The target was futalosine hydrolase from Thermosulfuriphilus ammonigenes.

Target sequence: MSTLLVVPTELEARGLKELGFAPLICGMGPVASAAKVAYELAKHSPNCILLWGLAGAYPGSGLEVPSLVLVTEEFLGDLALCKGEHLEDLAPHLPARRRYPLPEPPRRRVHNLLEKAGLPPILGAGVTVSCVSGTRIRGEILARRFGALIENMEGAAVAQAAELAGVEMVELRVVSNLVEDPPRALWKIEEALSLGVRALQALKEFIR

Starting minibinder sequence: MKILPDASIGLMILEKQLGPDPAEKLKDKEFRKSQGGLLKNILKKFKEKGVTPTEEEKEFIKAFKKLLKEEAKK

All structures and outcomes reported here were computed, and none was measured.

Round 1 mutated the binder's Lys16 to Tyr, Gln17 to Leu, Glu30 to Thr and Lys33 to His. In this variant, the predicted bond with the target was far weaker than in the starting design. Lys16 had rested against target residues Arg145 to Gly147 and Glu30 had formed a salt bridge with target Arg108, while the other two made only glancing contact. Threonine could not keep that charge pair, but with no reliable model of the new complex, no single mutation could be blamed.

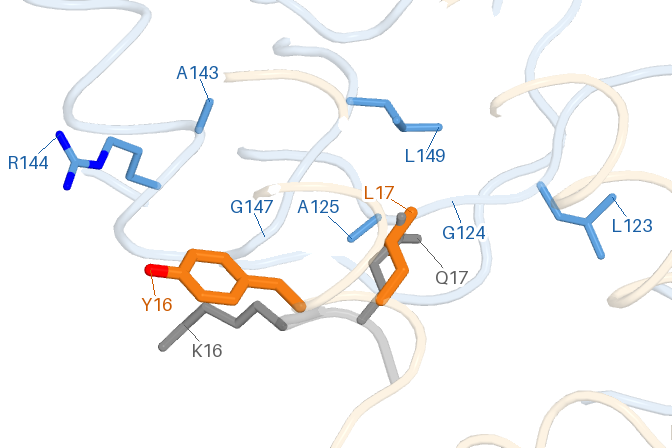
Lys16 to Tyr and Gln17 to Leu near target Leu123, Arg144 and Gly147, with old side chains in gray, new ones in orange and target residues in blue. Throughout, dashed lines are the polar contacts of just the one model drawn; some don't hold up in repeat predictions, and the text doesn't count them.

Round 2 changed Gly10 to Glu, Gln35 to Tyr, Leu38 to Phe and Ile42 to Thr. The variant was predicted to be a much weaker binder and could not be placed reliably. In the parent sequence, Gly10 and Ile42 grazed target Gly60, Gln35 hydrogen-bonded to the backbone of target Leu123, and Leu38 lay against target Ile122 and Leu149. Larger side chains at positions 10, 35 or 38 may have lacked room.

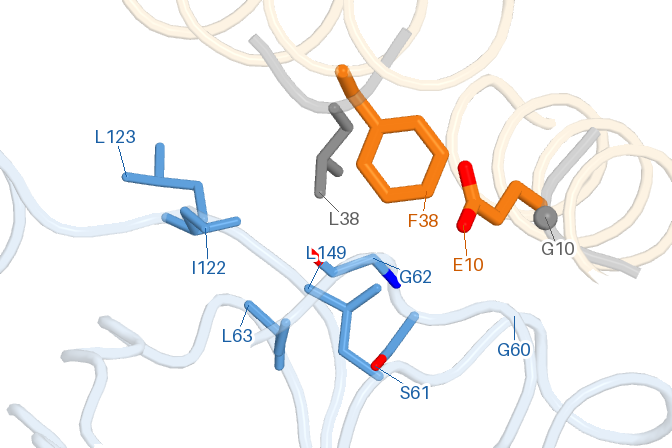
Leu38 to Phe and Gly10 to Glu beside target Gly60, Ile122 and Leu149.

Round 3 combined Asp6 to Glu, Ile9 to Val, Gly10 to Tyr and Phe31 to Val. Predicted recognition of the target deteriorated sharply, leaving no dependable complex. On the target, Asp6 had paired with Arg136, Ile9 had touched Pro59, Gly60 and Glu140, and Phe31 had covered Leu123. Crowding at position 10 and lost hydrophobic cover at position 31 were plausible causes, though neither was isolated.

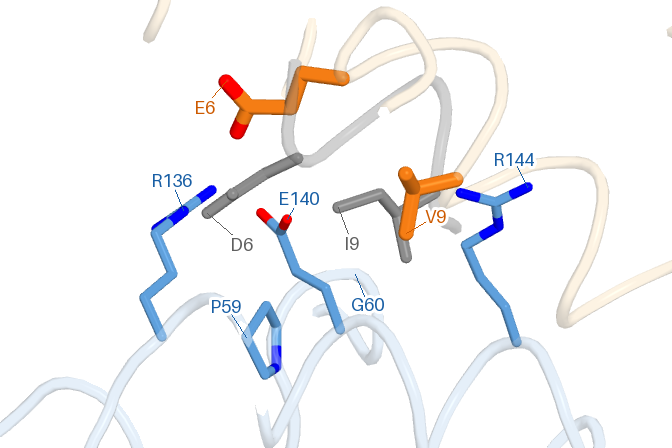
Ile9 to Val and Asp6 to Glu near target Pro59, Arg136 and Glu140.

Round 4 changed Ser34 to Tyr, in the binder's third helix. The modelled bond with the target was weaker than in the parent sequence. Tyrosine kept serine's hydrogen bond to the backbone of target Leu123 and also reached Gly124. Some contacts formed elsewhere, but binder Asp28 lost its salt bridge to target Arg108, and binder Glu30 moved near the like-charged target Glu104. The bulky ring may have shifted the helix unfavorably. The starting design remained the parent.

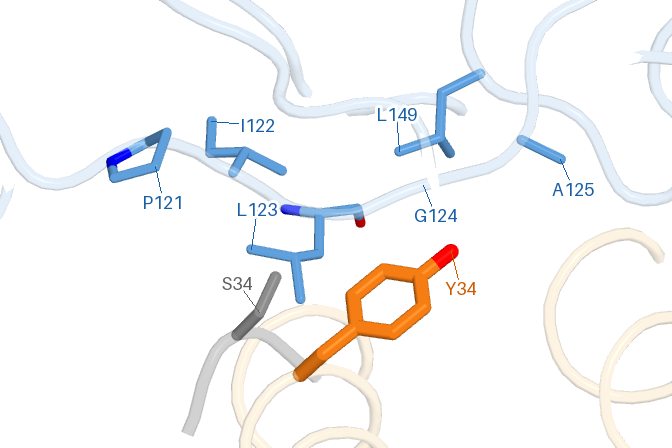
Ser34 to Tyr beside target Ile122, Leu123 and Gly124.

Round 5 shortened Glu30 to Asp. This variant was predicted to be a stronger binder and became the parent sequence. Glutamate had touched target Arg108 and His111 and formed a salt bridge with the arginine, whereas aspartate hydrogen-bonded to His111. The shorter side chain may have suited the distance to the histidine. Because binder Asp28 also lost its salt bridge to Arg108, the contacts explained the gain only in part.

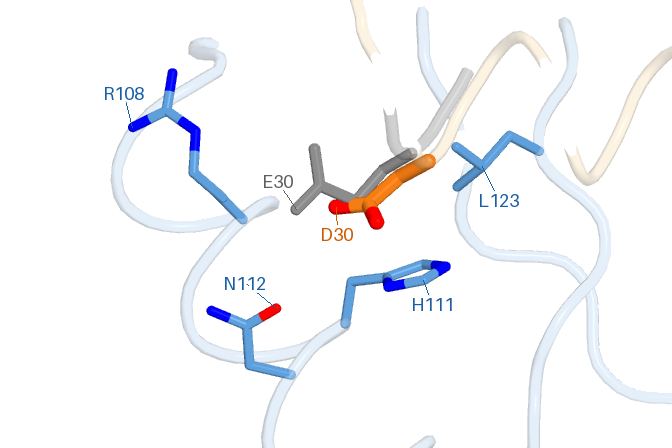
Glu30 to Asp beside target Arg108, His111 and Asn112.

Round 6 replaced Ile3 with Leu in the binder's N-terminal loop. Recognition of the target was predicted to continue essentially unaltered. Isoleucine had brushed target Arg136 and Glu140, and the similarly sized leucine added only a light touch on Ile137. The mutation was not kept.

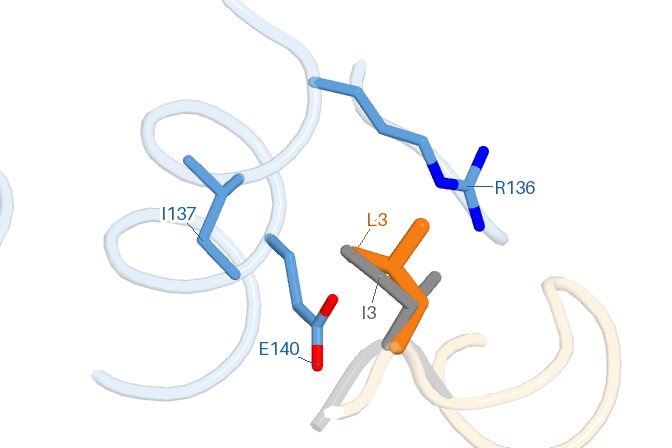
Ile3 to Leu near target Arg136, Ile137 and Glu140.

Round 7 trimmed Ile42 to Val in the third helix. The computed bond with the target was about as strong as in the parent sequence, which was retained. Both side chains only grazed target Gly60, so the extra carbon apparently mattered little. Binder Gln35 lost its hydrogen bond to target Leu123 at no evident cost.

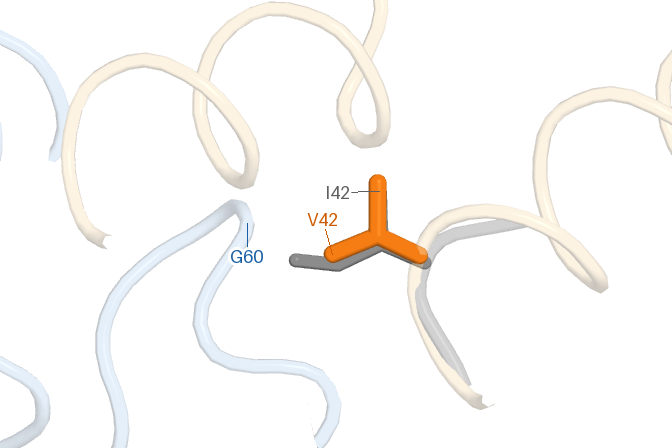
Ile42 to Val near target Gly60.

Round 8 introduced Ile9 to Trp, Lys16 to Tyr, Ser34 to Tyr and Leu38 to Met. The result was a far weaker predicted binder with no trustworthy placement. All four original residues had touched the target, and three were replaced by large aromatics. Tyr34 had already been unfavorable alone, and tryptophan may have overfilled the space between target Pro59 and Glu140.

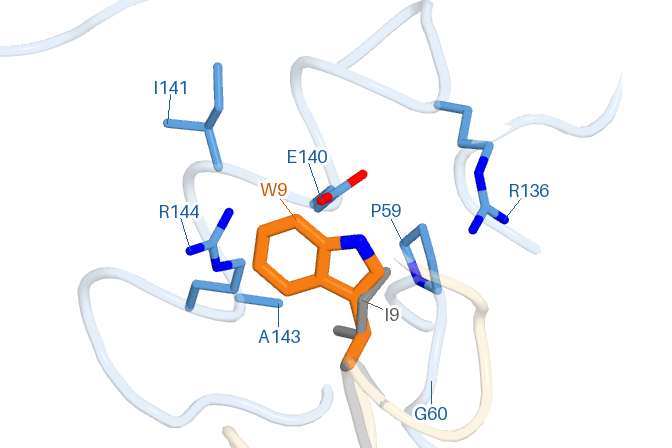
Ile9 to Trp, laid onto the earlier design's pose, near target Pro59, Gly60 and Glu140.

Round 9 changed Gly37 to Val in the third helix. Predicted recognition of the target improved, and the mutation joined Asp30 in the parent sequence. Glycine had made no lasting contact, whereas valine met target Ile122, probably extending the hydrophobic patch formed by neighboring binder Leu38. Leu38 also gained contact with target Gly62. These gains apparently outweighed the loss of the Gln35 hydrogen bond, the separation of binder Ile9 from target Gly60, and the approach of binder Asp30 to the like-charged target Glu115.

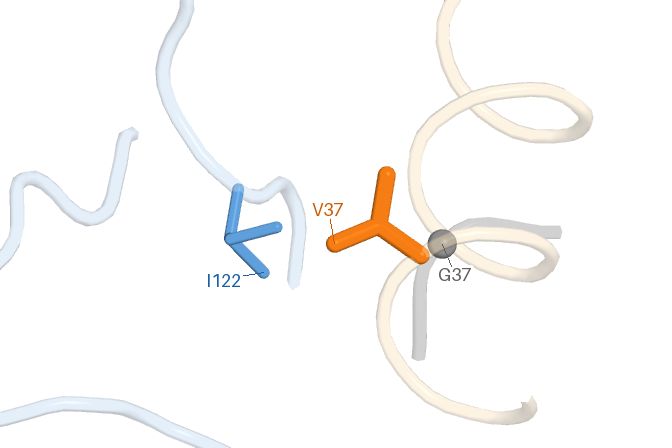
Gly37 to Val beside target Ile122.

Round 10 made Lys16 to Arg, Gln17 to Arg, Leu38 to Lys and Asn41 to Asp. The predicted bond with the target was much weaker than in the parent sequence, and no credible complex emerged. Leu38 had sat against target Gly62, Ile122 and Leu149, a largely nonpolar site ill suited to a charge. Asn41 had hydrogen-bonded to the backbone of Gly62, and aspartate lacks its side-chain donor. Either change could have contributed, as could the two arginines near target Gly147.

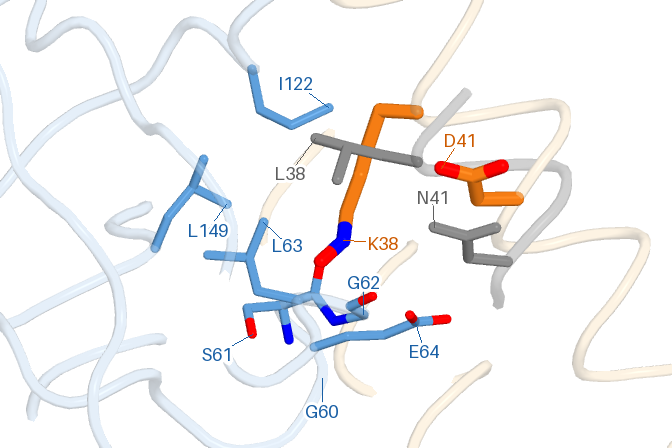
Leu38 to Lys and Asn41 to Asp near target Gly62, Ile122 and Leu149.

Round 11 lengthened Asp6 to Glu in the first helix. The variant was predicted to bind about as effectively as the parent sequence and was not kept. The salt bridge with target Arg136 gave way to contact with target Pro59 and proximity to the like-charged target Glu180. The salt bridge therefore appeared dispensable.

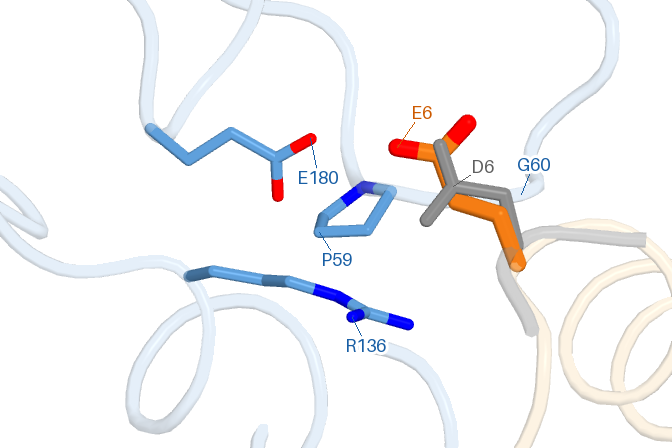
Asp6 to Glu near target Pro59, Arg136 and Glu180.

Round 12 combined Ile9 to Tyr, Lys16 to Arg, Ser34 to Glu and Val37 to Leu. Predicted recognition deteriorated severely, and the binder had no well-defined position. Ser34 and Val37 had both touched target Ile122, with the serine also bonded to the target's Leu123 backbone, while Ile9 and Lys16 supported the first helix at the interface. Every replacement was larger, which suggested crowding without identifying where.

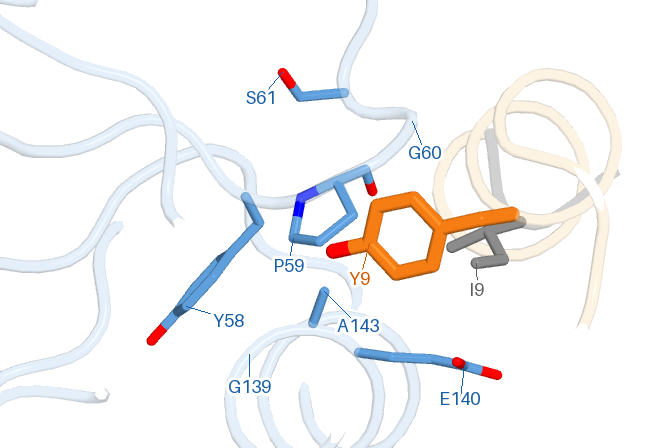
Ile9 to Tyr, laid onto the earlier design's pose, near target Pro59, Gly60 and Glu140.

Round 13 changed Leu4 to Tyr, Phe31 to Met, Ser34 to Ile and Leu38 to Arg. The modelled bond with the target was far weaker than in the parent sequence, with no reliable structure to inspect. Leu4 had been peripheral, but the other three lined target Ile122 and Leu123. Removing the ring at position 31, losing the hydroxyl at 34 and placing a charge at 38 could each have disrupted that patch.

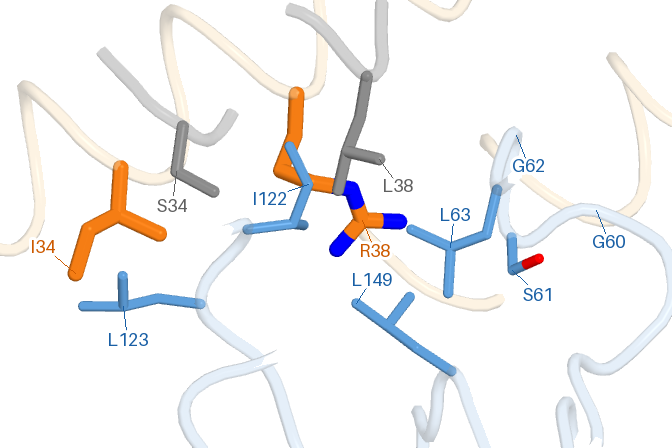
Leu38 to Arg and Ser34 to Ile near target Ile122, Leu123 and Leu149.

Round 14 introduced Ile3 to Leu, Asp6 to Glu, Ala7 to Pro and Ile9 to Val. The variant was a stronger predicted binder and became the parent sequence. Position 3, previously without stable contact, now lay against target Arg136, Ile137 and Glu140. Glu6 again exchanged the Arg136 salt bridge for contact with target Pro59, and Val9 kept target Glu140 but lost Pro59. Pro7, like the alanine before it, made no sustained contact, though proline can suit the first turn of a helix. Binder Met1 also reached target Ile141, and the backbone of binder Leu4 hydrogen-bonded to Glu140.

The N-terminal segment thus seemed better seated. Leu3 and Glu6 had each been neutral alone, so the gain probably involved Pro7, Val9 or the combination. Since Glu6 and Val9 were accepted here, the loss in round 3 more likely arose from Tyr10 or Val31.

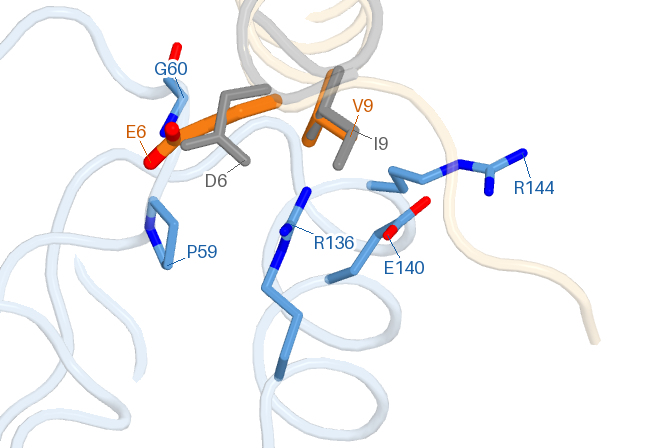
Ile9 to Val and Asp6 to Glu near target Pro59, Arg136 and Glu140.

Round 15 changed Glu55 to Lys in the binder's fourth helix. Predicted recognition continued essentially unaltered, and the mutation was not kept. Neither residue made lasting contact with the target, so the charge reversal was probably too remote to matter.

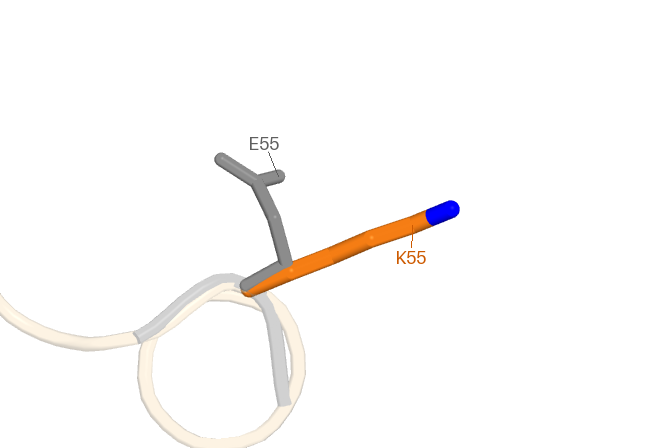
Glu55 to Lys, with no target residue close enough to be drawn.

The best design was that of round 14, carrying Leu3, Glu6, Pro7, Val9, Asp30 and Val37. It was predicted to bind far better than the starting design, through a confidently modelled interface.

Final minibinder sequence: MKLLPEPSVGLMILEKQLGPDPAEKLKDKDFRKSQGVLLKNILKKFKEKGVTPTEEEKEFIKAFKKLLKEEAKK

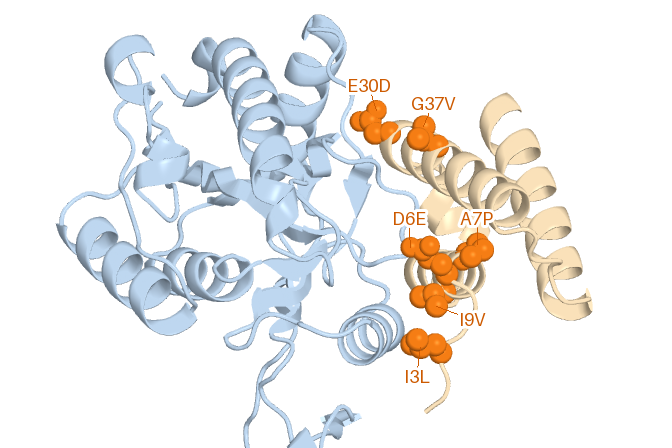
The whole final complex, with the target in pale blue, the binder in pale orange and side chains that differ from the start as orange spheres.

Overall, the predictions favored a close, mostly nonpolar fit between the binder's third helix and target Ile122, Leu123 and Leu149, made by Phe31, a small hydrogen-bonding Ser34, Val37 and Leu38. Binder Asn41 supplied a hydrogen bond to the target's Gly62 backbone. At position 30 they favored a short acidic side chain bonded to target His111; in the final model, both Asp30 and Asp28 also paired with target Arg108. Only Asp30 and Val37 were shown to help individually.

Along the first helix, the favored design kept Gly10 backbone to backbone with target Gly60, and used Val9, Met12, Ile13 and Lys16 to cover the target between Glu140 and Gly147. Nonpolar Met1 and Leu3, with the Leu4 backbone, held the target helix bearing Arg136 and Ile141. Positions 6, 42 and 55 tolerated the substitutions tested singly. The predictions argued against tyrosine at position 34 and, less directly because the mutations came in groups, against aromatics at 9 or 16, large side chains at 10, loss of the ring at 31 and positive charge at 38.